# Designing a nanobody against the UPF0102 protein DDZ40_03810

A surface that mixes positive charges with hydrophobic groups poses a chemical problem: a binder must cover the nonpolar parts while leaving the charges either paired or in water. The bacterial UPF0102 protein DDZ40_03810 offers such a site, where a helix bearing arginine and lysine lies beside a loop bearing proline and phenylalanine. All structures and binding outcomes here are computed, with no affinity measurements behind them.

Target sequence: MVPDKRLTGQEGEDRAAIVLKKEGYRIIATNFRSPFGEIDIIAEEDGCLVFVEVKRRKGRTFGTSFEAIDARKKRHIIRSAQVYLKTNRSLGRRVRFDVVGIDGDEVRLIRHAFGEEKG

Starting nanobody: QVQLQESGGGLVQPGGSLRLSCAASGSISSNDFVGWYRQAPGKQREPVAISIDDGDIGYAEPVKGRFTISRDNAQNKVYLQMNSLKPEDTAVYYCWLYDDAEGPSSWGQGTQVTVSS

Backbone model:
């Protein structure tokens, strides 16, 4: 039961949500599950619907850059976002994909971290 | 607006199989999202299986390896083969279609699947 990865992952998502709220985001949902995968946080900023991936690194001995999300994971996030949009009638909304990186005590928000290849 | 009608639901014992069919009143385009959602008593409707025309098929984790979605665009039909059924699969199953040209999602009326001894 304790400790497990679920508790650690929830702590990271909670810290990400705090940062997003301070940056003016409004949290709509967390841990959205689809047949293509999971989206950690769905939020809104300035009329834009934002799908957020929370990444946590182990240690910082080799630098501060967050690794690029690989193409397969990007596709899964994009597909899950498409399911959300089509299910929830989010017509004509601008959409964006952000990353929140957590590295020890440091939290970084990366807006527009990647885009949907089809448009 | 496309109308969807499900069939094939019923009562089945654990470990059994059912095949759900969904007939669409209009054409299913190669660009349409099609899928199956389910809603158990007291729970929210959740996606179970979704087929995207570029060959991407997704399954919810609890049904992976047991359920198979397929579509026949020429016949305007969508299918869900459900094998190794468990009591937790008991729900109303809804056919779902998102038509890029028509906009909002279309839903069927649902078919009850009950897995019980």
């Amino acid at each position: 039961m304790v400790p497990d990865k679920r508790l650690t992952g929830q702590e990271g998502e909670d810290r990400a949500a705090i940062v997003l709220k301070k940056e003016g985001y409004r949290i709509i949902a967390t841990n959205f599950r689809s047949p293509f995968g999971e989206i950690d946080i769905i939020a809104e900023e300035d009329g834009c619907l934002v799908f957020v991936e929370v990444k946590r690194r182990k240690g910082r001995t080799f630098g501060t850059s967050f690794e690029a999300i690989d193409a397969r994971k990007k596709r899964h996030i994009i597909r899950s976002a498409q399911v959300y949009l089509k299910t929830n009638r989010s017509l004509g909304r601008r959409v964006r994909f952000d990353v929140v990186g957590i590295d020890g005590d440091e939290v970084r928000l990366i807006r527009h971290a990647f885009g949907e290849e089809k448009g | 607006q496309v109308q969807l009608q499900e069939s094939g639901g019923g009562l089945v014992q654990p470990g059994g199989s059912l095949r759900l069919s969904c007939a669409a009143s209009g054409s299913i385009s190669s660009n349409d999202f099609v899928g199956w959602y389910r809603q158990a008593p007291g729970k929210q409707r959740e996606p179970v299986a979704i087929s995207i025309d570029d060959g991407d098929i997704g399954y919810a984790e609890p049904v992976k390896g047991r359920f198979t979605i397929s579509r026949d665009n020429a016949q305007n039909k969508v299918y869900l083969q459900m094998n190794s059924l468990k009591p937790e699969d008991t729900a109303v199953y809804y056919c779902w279609l998102y038509d890029d040209a028509e906009g909002p999602s279309s839903w069927g009326q649902g078919t009850q699947v009950t897995v019980s001894s």

Numbering runs sequentially along each chain, without an antibody scheme. Each step edits the reference, the best design so far, and is compared with it. Edited residues always belong to the nanobody.

## Step 1: Ile52Leu and Asp54Ala

In CDR2, Ile52 lies against the target's Phe36 and Arg79, and Asp54 forms a salt bridge with that arginine. The variant is predicted to bind worse and is dropped. Its placement on the target is uncertain, but alanine cannot pair with a charge, a plausible cost.

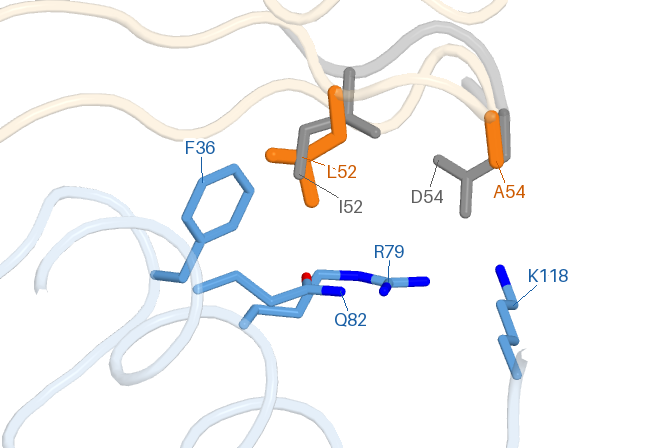
Ile52Leu and Asp54Ala near the target's Phe36 and Arg79, with old side chains gray, new ones orange and target residues blue. Throughout, dashed lines are the polar contacts of just the one model drawn; only those that persist from model to model count as bonds in the text.

## Step 2: Asp56Phe and Gly58Leu

Asp56, also in CDR2, pairs with the target's Arg75 and Arg79, while Gly58 grazes its Pro35 and Phe36. These edits are predicted to weaken binding greatly. No reliable binding geometry emerges. Phenylalanine removes a negative charge, and leucine may crowd the target's loop.

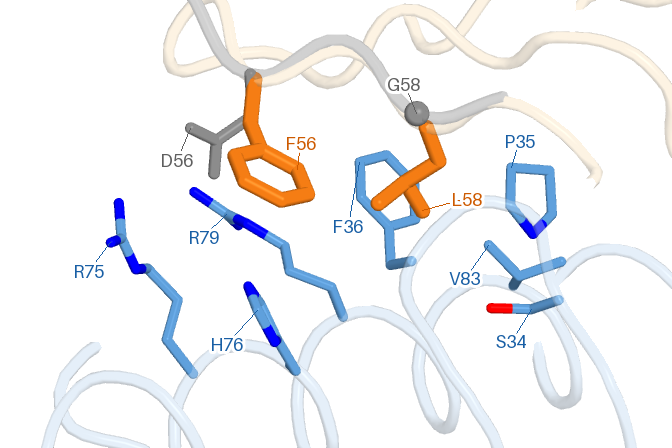
Asp56Phe and Gly58Leu, overlaid on the reference pose, near target Pro35, Phe36, Arg75 and Arg79.

## Step 3: Ile50Thr and Asp56Trp

Ile50 in CDR2 covers the target's hydrophobic patch of Pro35, Phe36 and Val83, and Asp56 bridges the arginines. A much weaker binder is expected, again without a dependable pose. Threonine is smaller and more polar than isoleucine, and tryptophan is uncharged, so both kinds of contact may suffer.

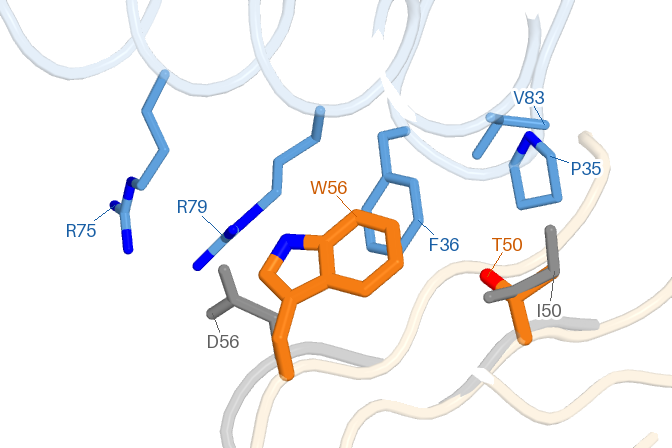
Ile50Thr and Asp56Trp, overlaid on the reference pose, near target Phe36, Arg75, Arg79 and Val83.

## Step 4: Phe33Glu and Gly58Leu

Phe33 in CDR1 rests against the target's Gln82 and Lys86, and Gly58 skims its loop. The variant is predicted to bind far worse, leaving the starting design as the reference. The model cannot place it confidently. Gly58Leu, shared with step 2, is a suspect, though never tested alone.

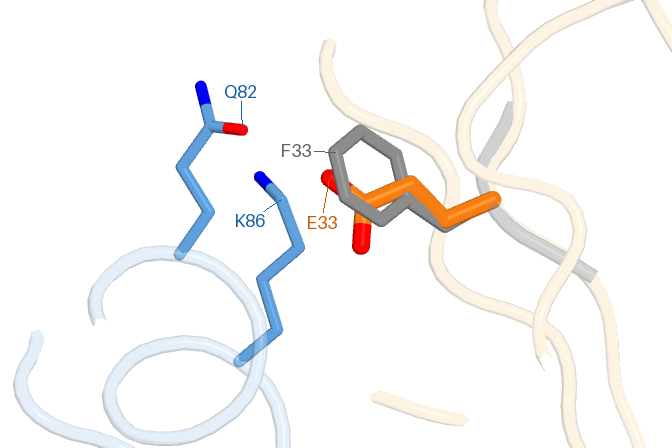
Phe33Glu, overlaid on the reference pose, near target Gln82 and Lys86.

## Step 5: Ile52Leu and Asp56Glu

Ile52 touches the target's Phe36 and Arg79, and Asp56 pairs with Arg75 and Arg79. This combination is predicted to strengthen binding and becomes the reference. Leu52 keeps the same neighbors, while Glu56 retains the salt bridges and also meets Phe36. Both edits preserve chemistry while adjusting shape, which may improve the fit. Since Leu52 is acceptable here, Asp54Ala looks the likelier liability in step 1.

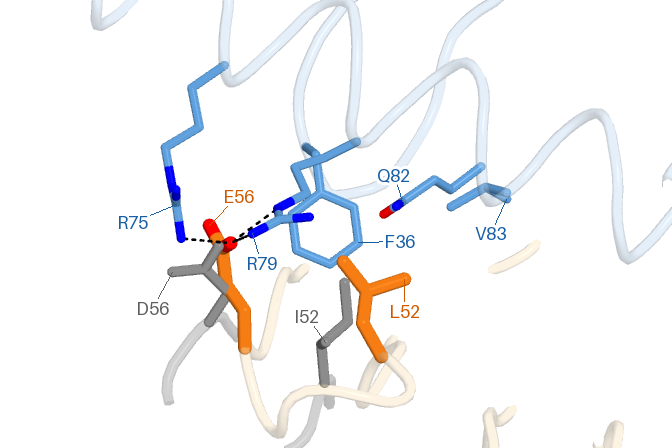
Ile52Leu and Asp56Glu near target Phe36, Arg75 and Arg79.

## Step 6: Phe33Ser, Tyr98Phe and Pro104Glu

Phe33 now contacts the target's Val83 and Lys86. In CDR3, Tyr98 lies against its Lys86 and Leu91, and Pro104 against Arg89. The variant is expected to be a stronger binder, and all three edits carry forward.

Ser33 hydrogen-bonds to Lys86, Phe98 keeps the tyrosine's contacts, and Glu104 forms a salt bridge with Arg89. The nanobody's Ile50 regains contact with Val83, while its Tyr37 loses a hydrogen bond to the target's Thr87. Polar partners for the basic residues may explain the gain, but no edit is isolated.

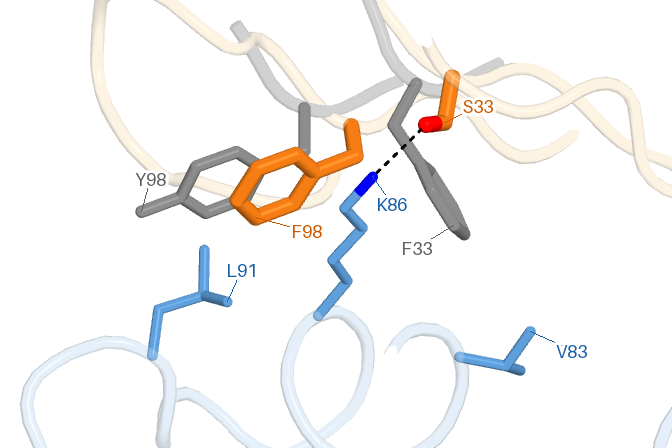
Phe33Ser and Tyr98Phe near target Val83, Lys86 and Leu91.

## Step 7: Leu52Ile and Asp53Gly

Leu52 sits against the target's Phe36 and Arg79, and its CDR2 neighbor Asp53 pairs with Lys86. Binding is predicted to weaken sharply, so the reference stands. Ile52 keeps the leucine's contacts, but Gly53 makes no lasting one. The nanobody's Asp54 and Glu104 also lose their salt bridges, suggesting a disturbance that spreads beyond the missing acid.

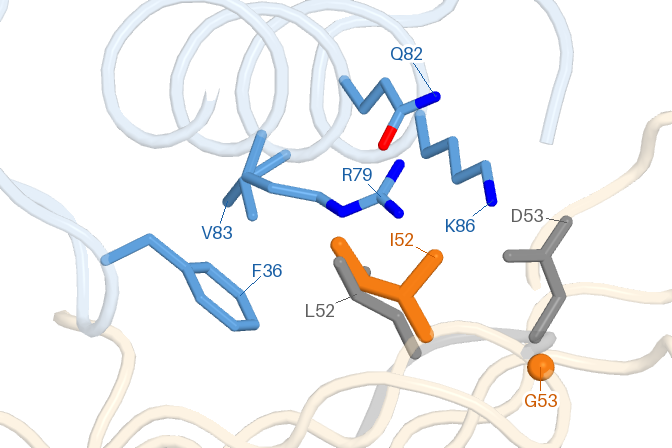
Leu52Ile and Asp53Gly near target Phe36, Arg79 and Lys86.

## Step 8: Ile50Pro and Gly58Glu

Ile50 covers the hydrophobic patch, with Gly58 at its edge. The result is expected to be a far weaker binder, and its position is unresolved. Proline could distort the nanobody's strand, and glutamate adds bulk and charge beside nonpolar groups.

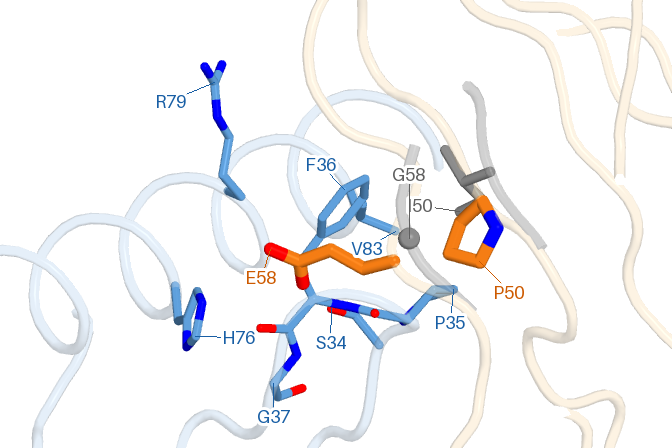
Ile50Pro and Gly58Glu, overlaid on the reference pose, near target Pro35, Phe36 and Val83.

## Step 9: Gly103Arg and Ser105Asp

In CDR3, Gly103 has no persistent target contact, and Ser105 hydrogen-bonds to the backbone of the target's Lys86. The variant is predicted to bind better and takes over as the reference. Arg103 only brushes the target's Leu91 and Gly92, and Asp105 only grazes Lys86 and Thr87. With the hydrogen bond gone and Glu104 no longer paired with Arg89, the contacts do not explain the gain.

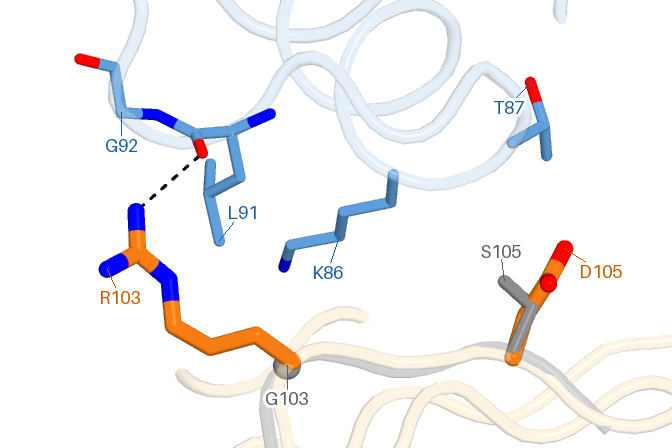
Gly103Arg and Ser105Asp near target Lys86, Thr87, Leu91 and Gly92.

## Step 10: Leu52Ile, Gly58Tyr and Phe98Leu

Leu52 meets the target's Phe36 and Arg79, Gly58 skims its loop, and Phe98 lies against Lys86 and Leu91. Together the edits are predicted to weaken binding severely. No trustworthy pose results. Crowding at position 58 is again possible, as is poorer packing at 52 or 98.

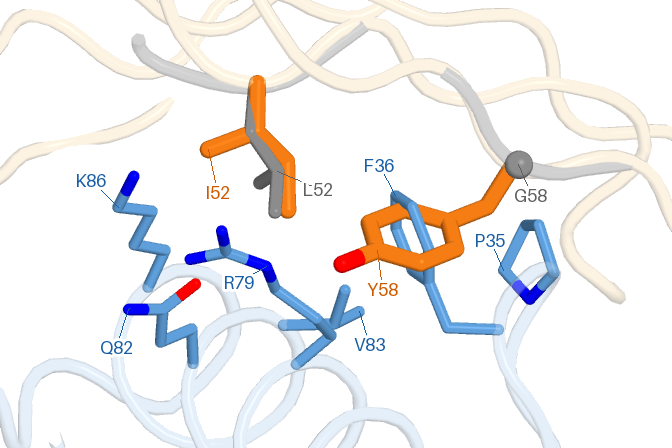
Leu52Ile and Gly58Tyr, overlaid on the reference pose, near target Pro35, Phe36 and Arg79.

## Step 11: Leu52Val and Glu56Pro

Both old residues touch the target's Phe36 and Arg79, and Glu56 pairs with Arg75 and Arg79. This variant is predicted to bind much worse. Val52 reaches only Phe36. Pro56 keeps the packing but cannot form salt bridges, and the nanobody's Asp54 also lets go of Arg79. Packing apparently cannot replace charge pairing here.

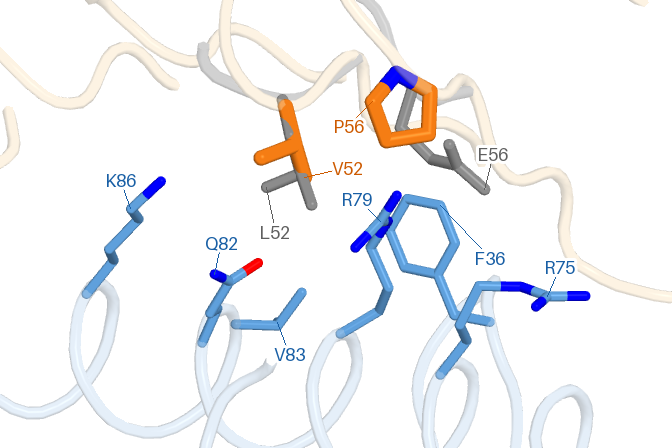
Leu52Val and Glu56Pro near target Phe36, Arg75 and Arg79.

## Step 12: Ile50Leu and Leu52Gly

Ile50 and Leu52 jointly cover the target's Phe36, the former also reaching Pro35 and Val83, the latter Arg79. A far weaker binder is expected. Leu50 keeps the same partners, but Gly52 hardly reaches Phe36 and loses Arg79, probably leaving a gap.

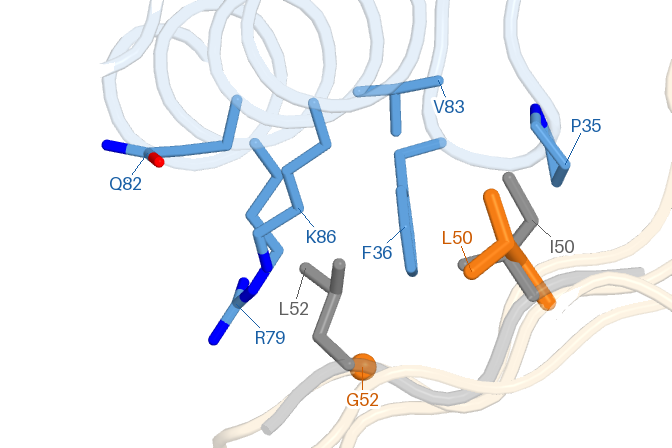
Ile50Leu and Leu52Gly near target Pro35, Phe36, Arg79 and Val83.

## Step 13: Ile50Trp and Leu52Phe

The same aliphatic pair around the target's Phe36 now becomes aromatic. The change is predicted to weaken binding greatly. Trp50 additionally reaches the target's Lys86, and Phe52 its Gln82 and Val83. However, the nanobody's Asp53 loses its salt bridge to Lys86, Glu56 its packing against Arg79, and Trp96 its contact with Thr87. The larger rings may gain contacts by displacing more useful ones.

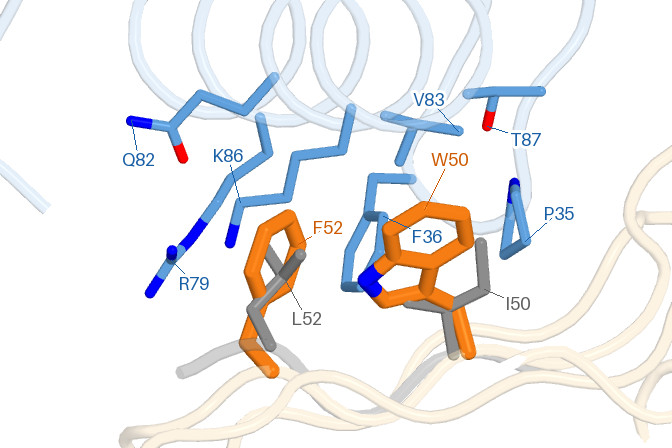
Ile50Trp and Leu52Phe near target Phe36, Gln82, Val83 and Lys86.

## Step 14: Glu56Asp and Glu104Ser

Glu56 pairs with the target's Arg75 and Arg79 and lies against Phe36, while Glu104 now has no stable partner. The variant is predicted to bind about equally well, and the reference is kept. Asp56 preserves the salt bridges and the Phe36 contact, and Ser104 lightly touches Arg89. Charge seems to matter more than length at 56, hinting that Leu52 contributes to the gain in step 5.

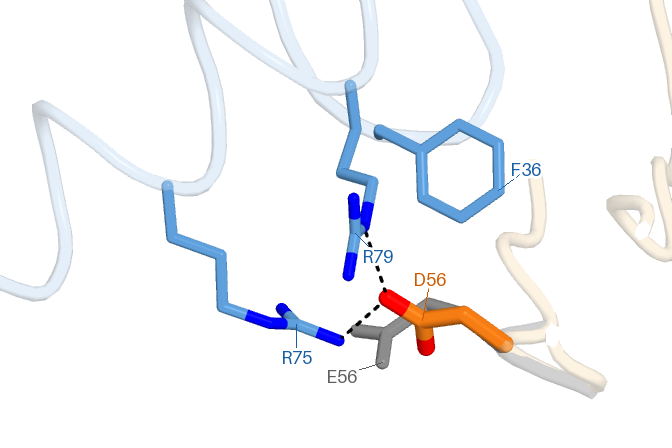
Glu56Asp near target Phe36, Arg75 and Arg79.

## Step 15: Leu52Gly, Ile57Asn and Tyr59Gly

In CDR2, Leu52 contacts the target's Phe36 and Arg79, Ile57 grazes Phe36, and Tyr59 makes a backbone hydrogen bond with Pro35. The variant is expected to be a much weaker binder. Gly59 keeps that bond, which needs no side chain, but Gly52 and Asn57 only skim Phe36. The nanobody's Glu56 loses both Phe36 and its salt bridge to Arg75, suggesting a loosened loop.

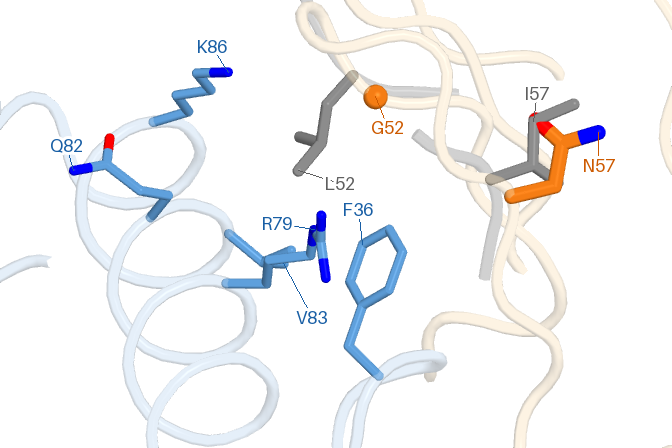
Leu52Gly and Ile57Asn near target Phe36 and Arg79.

## Step 16: Asp54Thr and Glu56Arg

Both acids pair with the target's Arg79, and Glu56 also with Arg75. The variant is predicted to bind far worse and is discarded. Its pose is uncertain, but removing one negative charge and reversing another probably turns attraction to the arginines into repulsion.

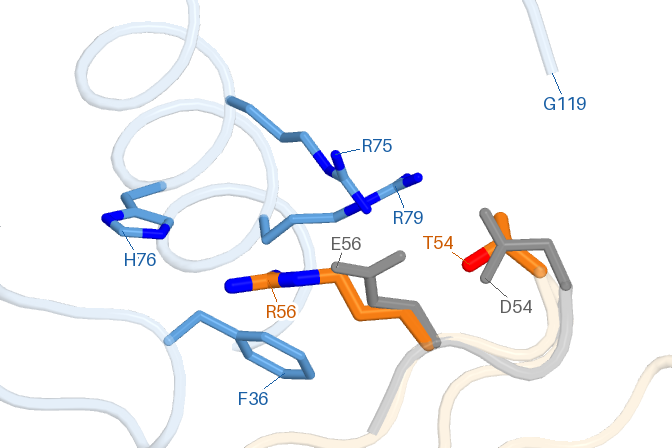
Asp54Thr and Glu56Arg, overlaid on the reference pose, near target Arg75 and Arg79.

## The resulting design

The best design comes from step 9 and carries Phe33Ser, Ile52Leu, Asp56Glu, Tyr98Phe, Gly103Arg, Pro104Glu and Ser105Asp. It is predicted to bind far better than the starting nanobody, with moderate confidence in the modelled interface.

Final sequence: QVQLQESGGGLVQPGGSLRLSCAASGSISSNDSVGWYRQAPGKQREPVAISLDDGEIGYAEPVKGRFTISRDNAQNKVYLQMNSLKPEDTAVYYCWLFDDAEREDSWGQGTQVTVSS

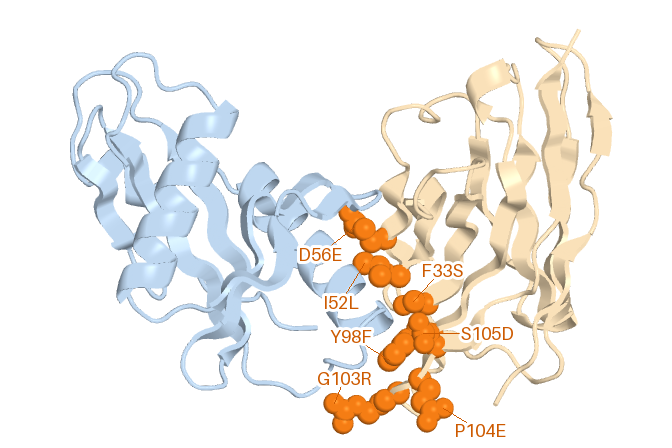
The final complex, with the target pale blue, the nanobody pale orange and side chains that differ from the start as orange spheres.

## What this target wants

The predictions favor a hydrophobic center flanked by acids, supplied mostly by CDR2. Medium-sized aliphatic residues, Ile50 and Leu52, cover the target's Pro35, Phe36 and Val83. The nanobody's Asp54 and either acid at 56 meet the target's Arg79, with 56 also reaching Arg75. The target's Lys86 takes polar partners in Asp53 and Ser33 and aromatic cover from Trp96 and Phe98. At the target's loop, framework Pro47 adds packing and the backbone of Tyr59 a hydrogen bond.

The predictions disfavor removing or reversing the CDR2 charges, shrinking residue 52, placing aromatic rings at both 50 and 52, and replacing Gly58 with a large side chain. Because every step combines edits, these preferences remain inferences about individual positions.